Biochemist: The target is an SCO family protein from Hydrotalea: MKKNVSILLLLMFMNQHFIHAQEHTIYAIQQMDIEHHPMNIGKLKGQQIVVVNFLANTPNDIPFQLFFSLDTLYQQTKHAFQVILLPEKDNSPMLTDSALNHILSDMLHLPFTISASVSKYNLYDTTKNSLVRWLNNSADNRHFENEYNHADYKIYILNNKGELLSAFYEHPQINTIQLLKNIFIPNKRNDHN

The starting design is a 91-residue minibinder: MDLLLKLFKIAREAKKTGTVEEIFPIFVEIFKQYVGDNLSDDDLTFIWVFVSKLLYVDSLLPEDATDEEIEKAIAEYMGKPILERFKRMTS

Where do they meet?

Structural biologist: The binder's helix 3 lies against a mostly helical site. The target's Phe64, Phe68, Ile103, Met107 and Leu108 offer a hydrophobic surface, accompanied by polar Gln65, Thr72 and His102. All structures and outcomes here are computed, not measured.

Biochemist: The first step pairs Tyr56Val with Pro81Gln in the binder. What do the original residues touch?

Structural biologist: Tyr56, on helix 3, rests against the target's Phe68 and Ser69 and hydrogen-bonds to Thr72. Pro81, on helix 5, meets the target's loop residue His109. Predicted affinity falls sharply, and no reliable binding pose emerges. Either edit could be responsible.

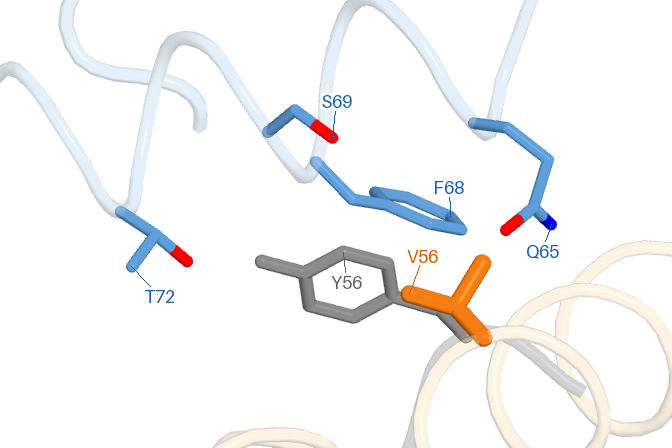
Tyr56Val overlaid on the earlier pose, with the old side chain gray, the new one orange, and target Gln65, Phe68, Ser69 and Thr72 blue. These views use one predicted model apiece and draw its polar contacts as dashes; a bond that most other predictions lack is treated as absent in the text.

Biochemist: What about Tyr56Gln alone, beside the same target residues?

Structural biologist: Predicted affinity falls steeply, leaving the binder's placement uncertain. Glutamine can still hydrogen-bond, so the missing ingredient may be the ring against the target's Phe68.

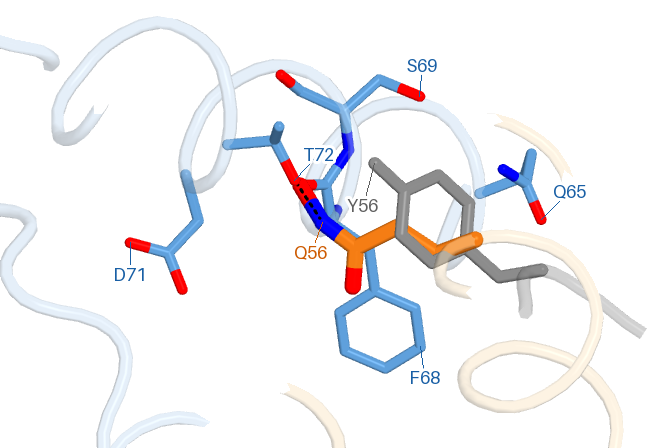
Tyr56Gln beside target Gln65, Phe68, Ser69, Asp71 and Thr72.

Biochemist: And Ser52Thr, a turn earlier on helix 3?

Structural biologist: Ser52 nestles against the target's Phe64 and Phe68, and its backbone hydrogen-bonds to Gln65. There is a large fall in predicted affinity, with no dependable pose. Threonine branches right beside the backbone, which may crowd those rings or strain the helix.

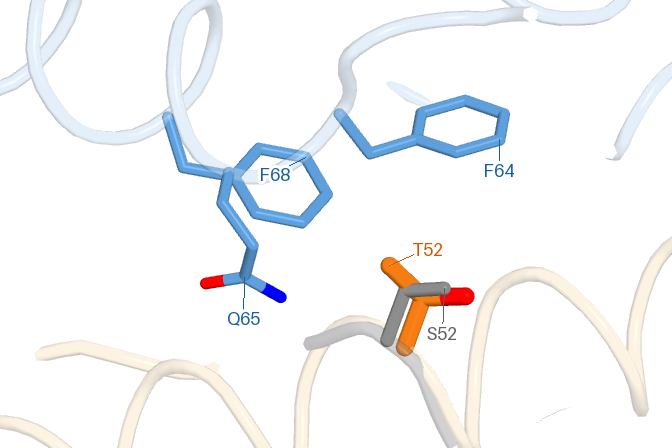
Ser52Thr with target Phe64, Gln65 and Phe68.

Biochemist: How does Asp42Arg fare together with Lys53Gly?

Structural biologist: Both sit on helix 3, where Asp42 hydrogen-bonds to the target's His102 and Lys53 leans on its Phe68. Predicted affinity falls a long way, and the docking is unclear. Arginine reverses a charge, while glycine removes a packing surface and tends to loosen helices, but their effects can't be separated.

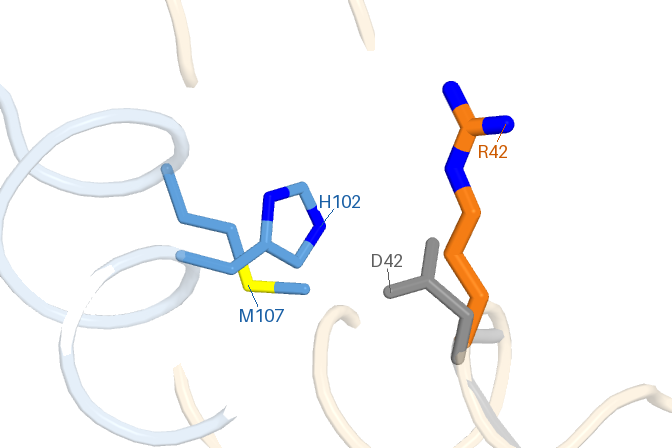
Asp42Arg overlaid on the earlier pose, near target His102 and Met107.

Biochemist: What does Pro81Lys do, at the contact with the target's His109?

Structural biologist: Predicted affinity falls, and the pose is too uncertain to assign new contacts. Proline's compact, rigid ring may help seat helix 5 against that target loop.

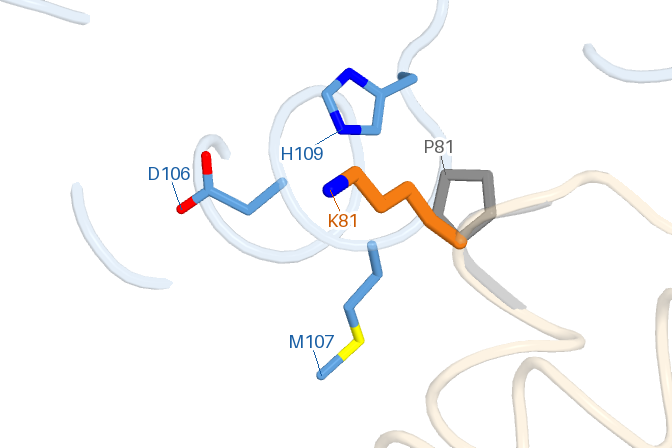
Pro81Lys beside target Asp106, Met107 and His109.

Biochemist: Staying on helix 5, what about Arg85Met?

Structural biologist: Arg85 only grazes the target's Met107. Predicted affinity falls heavily, with no convincing pose. So faint a contact doesn't explain the loss.

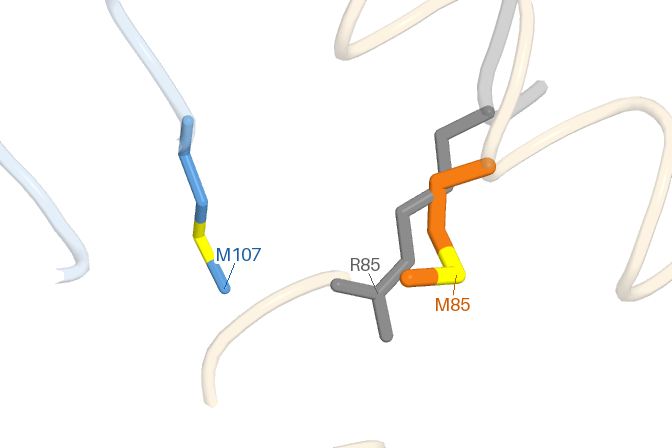
Arg85Met near target Met107.

Biochemist: The next step combines Phe46Ile and Lys53His on helix 3.

Structural biologist: Phe46 just brushes the target's Met107, and Lys53 lies against its Phe68. The pair brings a steep fall in predicted affinity, and the binder can't be placed with confidence. Losing either the phenyl ring or lysine's long, flexible chain could matter.

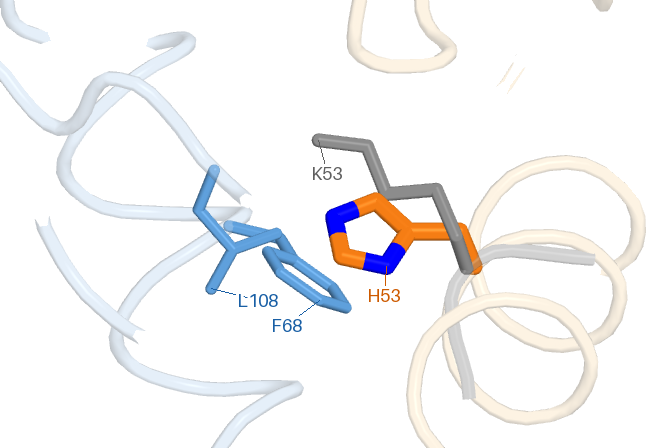
Lys53His overlaid on the earlier pose, with target Phe68 and Leu108.

Biochemist: And Phe46Tyr alone, at that light contact with the target's Met107?

Structural biologist: Predicted affinity falls, so the starting sequence remains the working design. Tyrosine touches Met107 just as lightly. Its added hydroxyl may be poorly suited to nonpolar surroundings.

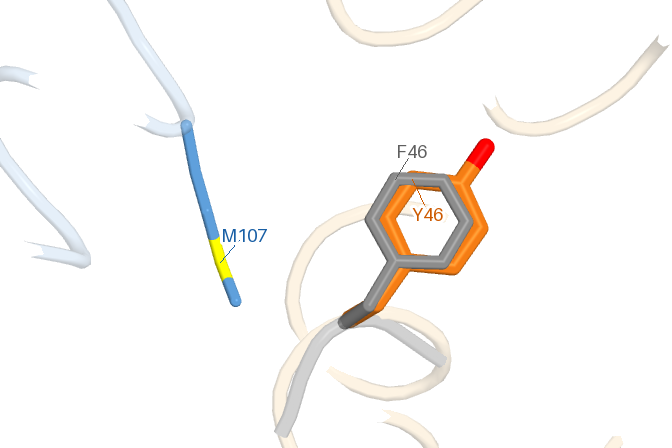
Phe46Tyr beside target Met107.

Biochemist: What happens with Phe24Tyr and Phe27Ile on helix 2?

Structural biologist: Neither phenylalanine keeps a steady contact with the target. Predicted affinity rises, and both edits enter the working design. The new residues make no lasting contact either, but the binder's Phe46 now settles against the target's Met107. Repacking within the binder may adjust helix 3, though neither edit can be credited alone.

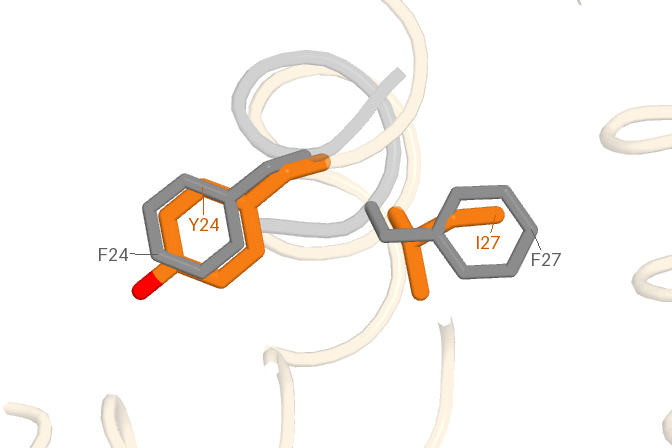
Phe24Tyr and Phe27Ile, with no target residue close enough to draw.

Biochemist: On that background, what about Tyr56Thr, facing the target's Phe68, Ser69 and Thr72?

Structural biologist: Predicted affinity falls far below that of the working design, with no trustworthy pose. Threonine keeps a hydroxyl but, like valine and glutamine, probably can't replace tyrosine's reach and aromatic surface.

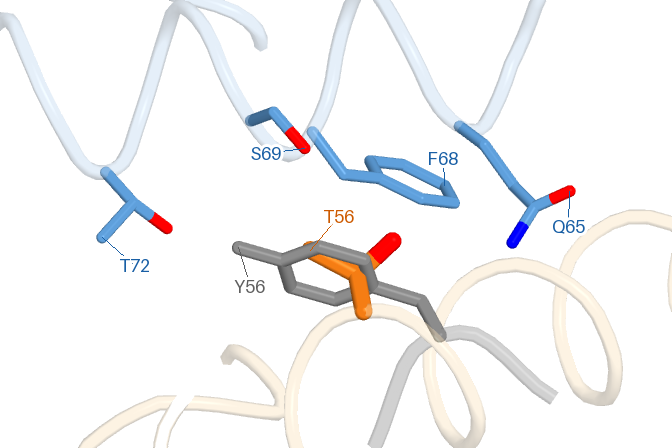
Tyr56Thr with target Gln65, Phe68, Ser69 and Thr72.

Biochemist: And Arg85Lys, where arginine skims the target's Met107?

Structural biologist: The fall in predicted affinity is large. Lysine has no persistent target contact, and the binder's Phe46 loses its packing against Met107. Since neither lysine's charge nor methionine's long chain suffices, arginine's guanidinium group may help organize this corner of the binder.

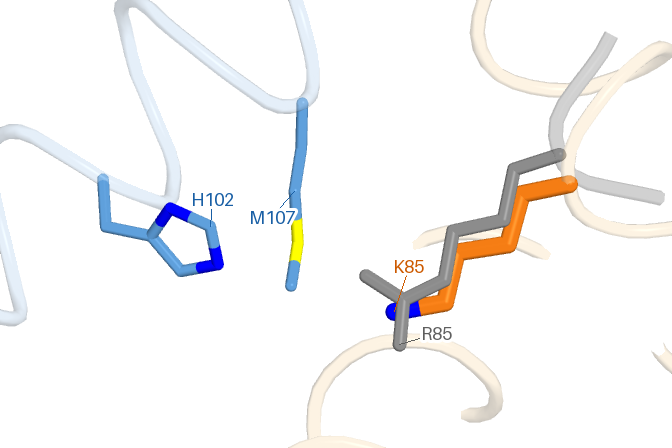
Arg85Lys near target His102 and Met107.

Biochemist: How about Ser52Gln, where serine meets the target's Phe64, Gln65 and Phe68?

Structural biologist: Predicted affinity rises, and the edit is carried forward. Gln52 keeps the packing against both rings and the backbone hydrogen bond, and adds a side-chain hydrogen bond to Gln65. Unlike threonine, it is unbranched near the backbone, which probably lets it fit beside the rings while its amide reaches a polar partner.

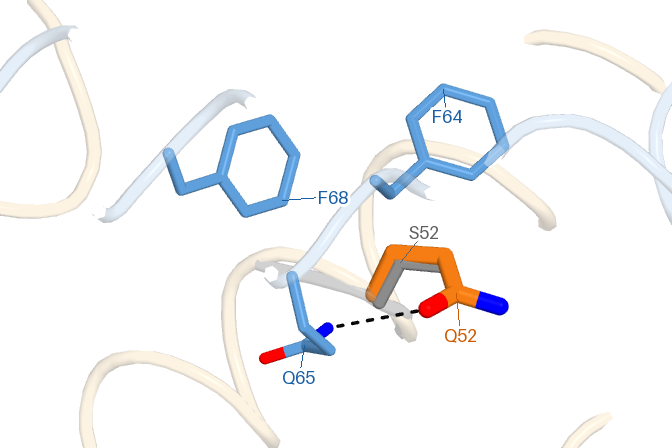
Ser52Gln beside target Phe64, Gln65 and Phe68.

Biochemist: With the binder's Phe46 now resting on the target's Met107, what does Phe46Leu do?

Structural biologist: Predicted affinity falls sharply. Leucine still lies against Met107, and the binder's Arg85 now packs there too, so the contacts don't account for it. Together with the tyrosine result, this suggests a preference for a flat, nonpolar ring.

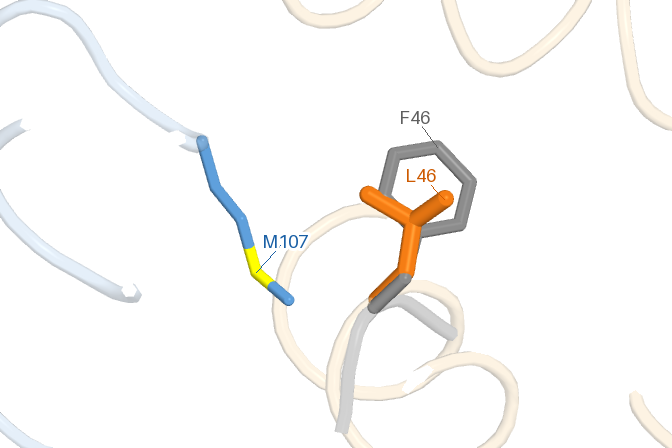
Phe46Leu next to target Met107.

Biochemist: What about Gly18Lys, in a binder loop?

Structural biologist: Gly18 has no consistent contact with the target. Here predicted affinity rises, and the working design takes the edit. Lys18 has no regular partner on the target either, so contacts offer no explanation. Altered loop shape or overall charge might contribute.

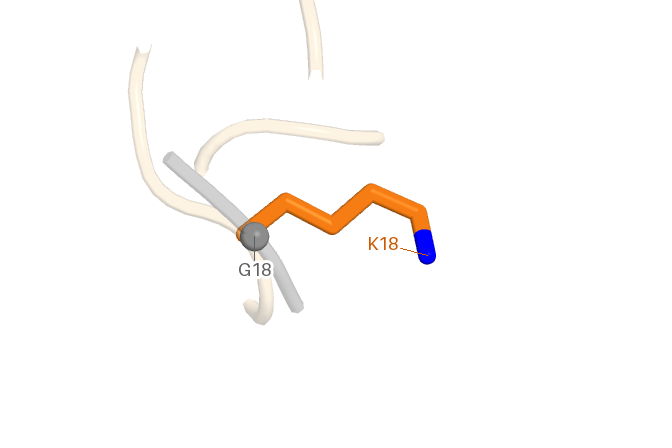
Gly18Lys, with no target residue near enough to show.

Biochemist: And Asp42His combined with Gln52Ser?

Structural biologist: Asp42 hydrogen-bonds to the target's His102, while Gln52 engages its Phe64, Gln65 and Phe68. Predicted affinity falls greatly, so neither edit is kept. His42 holds no steady target contact. Ser52 retains Phe64 and the backbone bond to Gln65, but loses Phe68 and the side-chain bond. The binder's Thr45 also trades the target's Met107 for Pro59, while the binder's Val49 picks up Met107. Both lost hydrogen bonds plausibly contribute, in unknown shares.

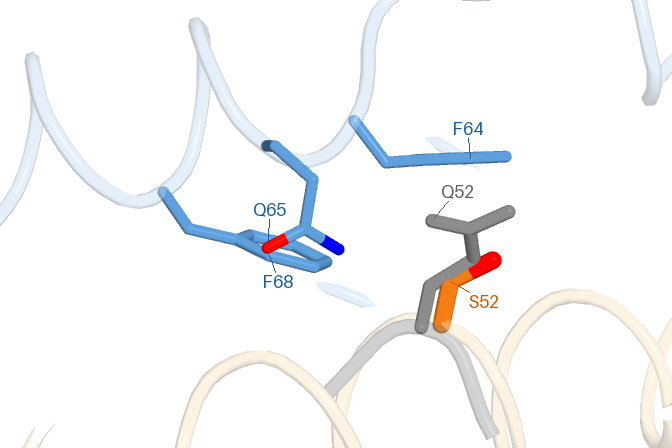
Gln52Ser with target Phe64, Gln65 and Phe68.

Biochemist: Which design comes out best overall?

Structural biologist: The one carrying Gly18Lys, Phe24Tyr, Phe27Ile and Ser52Gln, whose predicted affinity is far above the start's: MDLLLKLFKIAREAKKTKTVEEIYPIIVEIFKQYVGDNLSDDDLTFIWVFVQKLLYVDSLLPEDATDEEIEKAIAEYMGKPILERFKRMTS

Its interface is modelled with confidence. Beyond the gains at positions 46 and 52, the binder's Trp48 now rests on the target's Pro59 and hydrogen-bonds to its backbone. The binder's Tyr56 adds hydrogen bonds from its own backbone to the target's Gln65, and from its side chain to the backbone of Phe68. The binder's Tyr77 and Ile82 meet the target's Thr72 and Leu108, respectively.

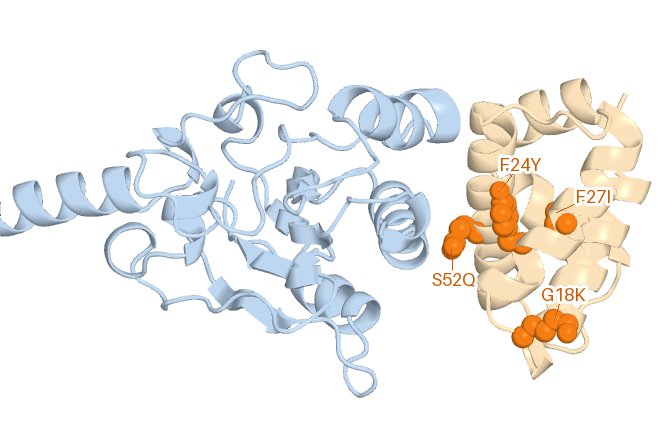
The final complex, with the target pale blue, the binder pale orange, and side chains that differ from the start as orange spheres.

Biochemist: So what does this target want from a binder?

Structural biologist: The predictions favor a helix that covers the hydrophobic patch and hydrogen-bonds to its polar neighbors. The clearest preferences are tyrosine at binder position 56 for the target's Phe68 and Thr72, glutamine at 52 for its Phe64, Gln65 and Phe68, and phenylalanine at 46 for its Met107. Pro81 and Arg85 are favored on helix 5.

The binder's Asp42 and Lys53 look worth keeping, though they change only in paired edits. Its Thr45, Trp48 and Val49 supply further packing but are never varied. Away from the interface, the predictions favor Lys18 and the Tyr24 and Ile27 pair.

They argue against losing the ring at 56, branching close to the backbone at 52, and assuming that similar residues are interchangeable, whether tyrosine or leucine for Phe46 or lysine for Arg85.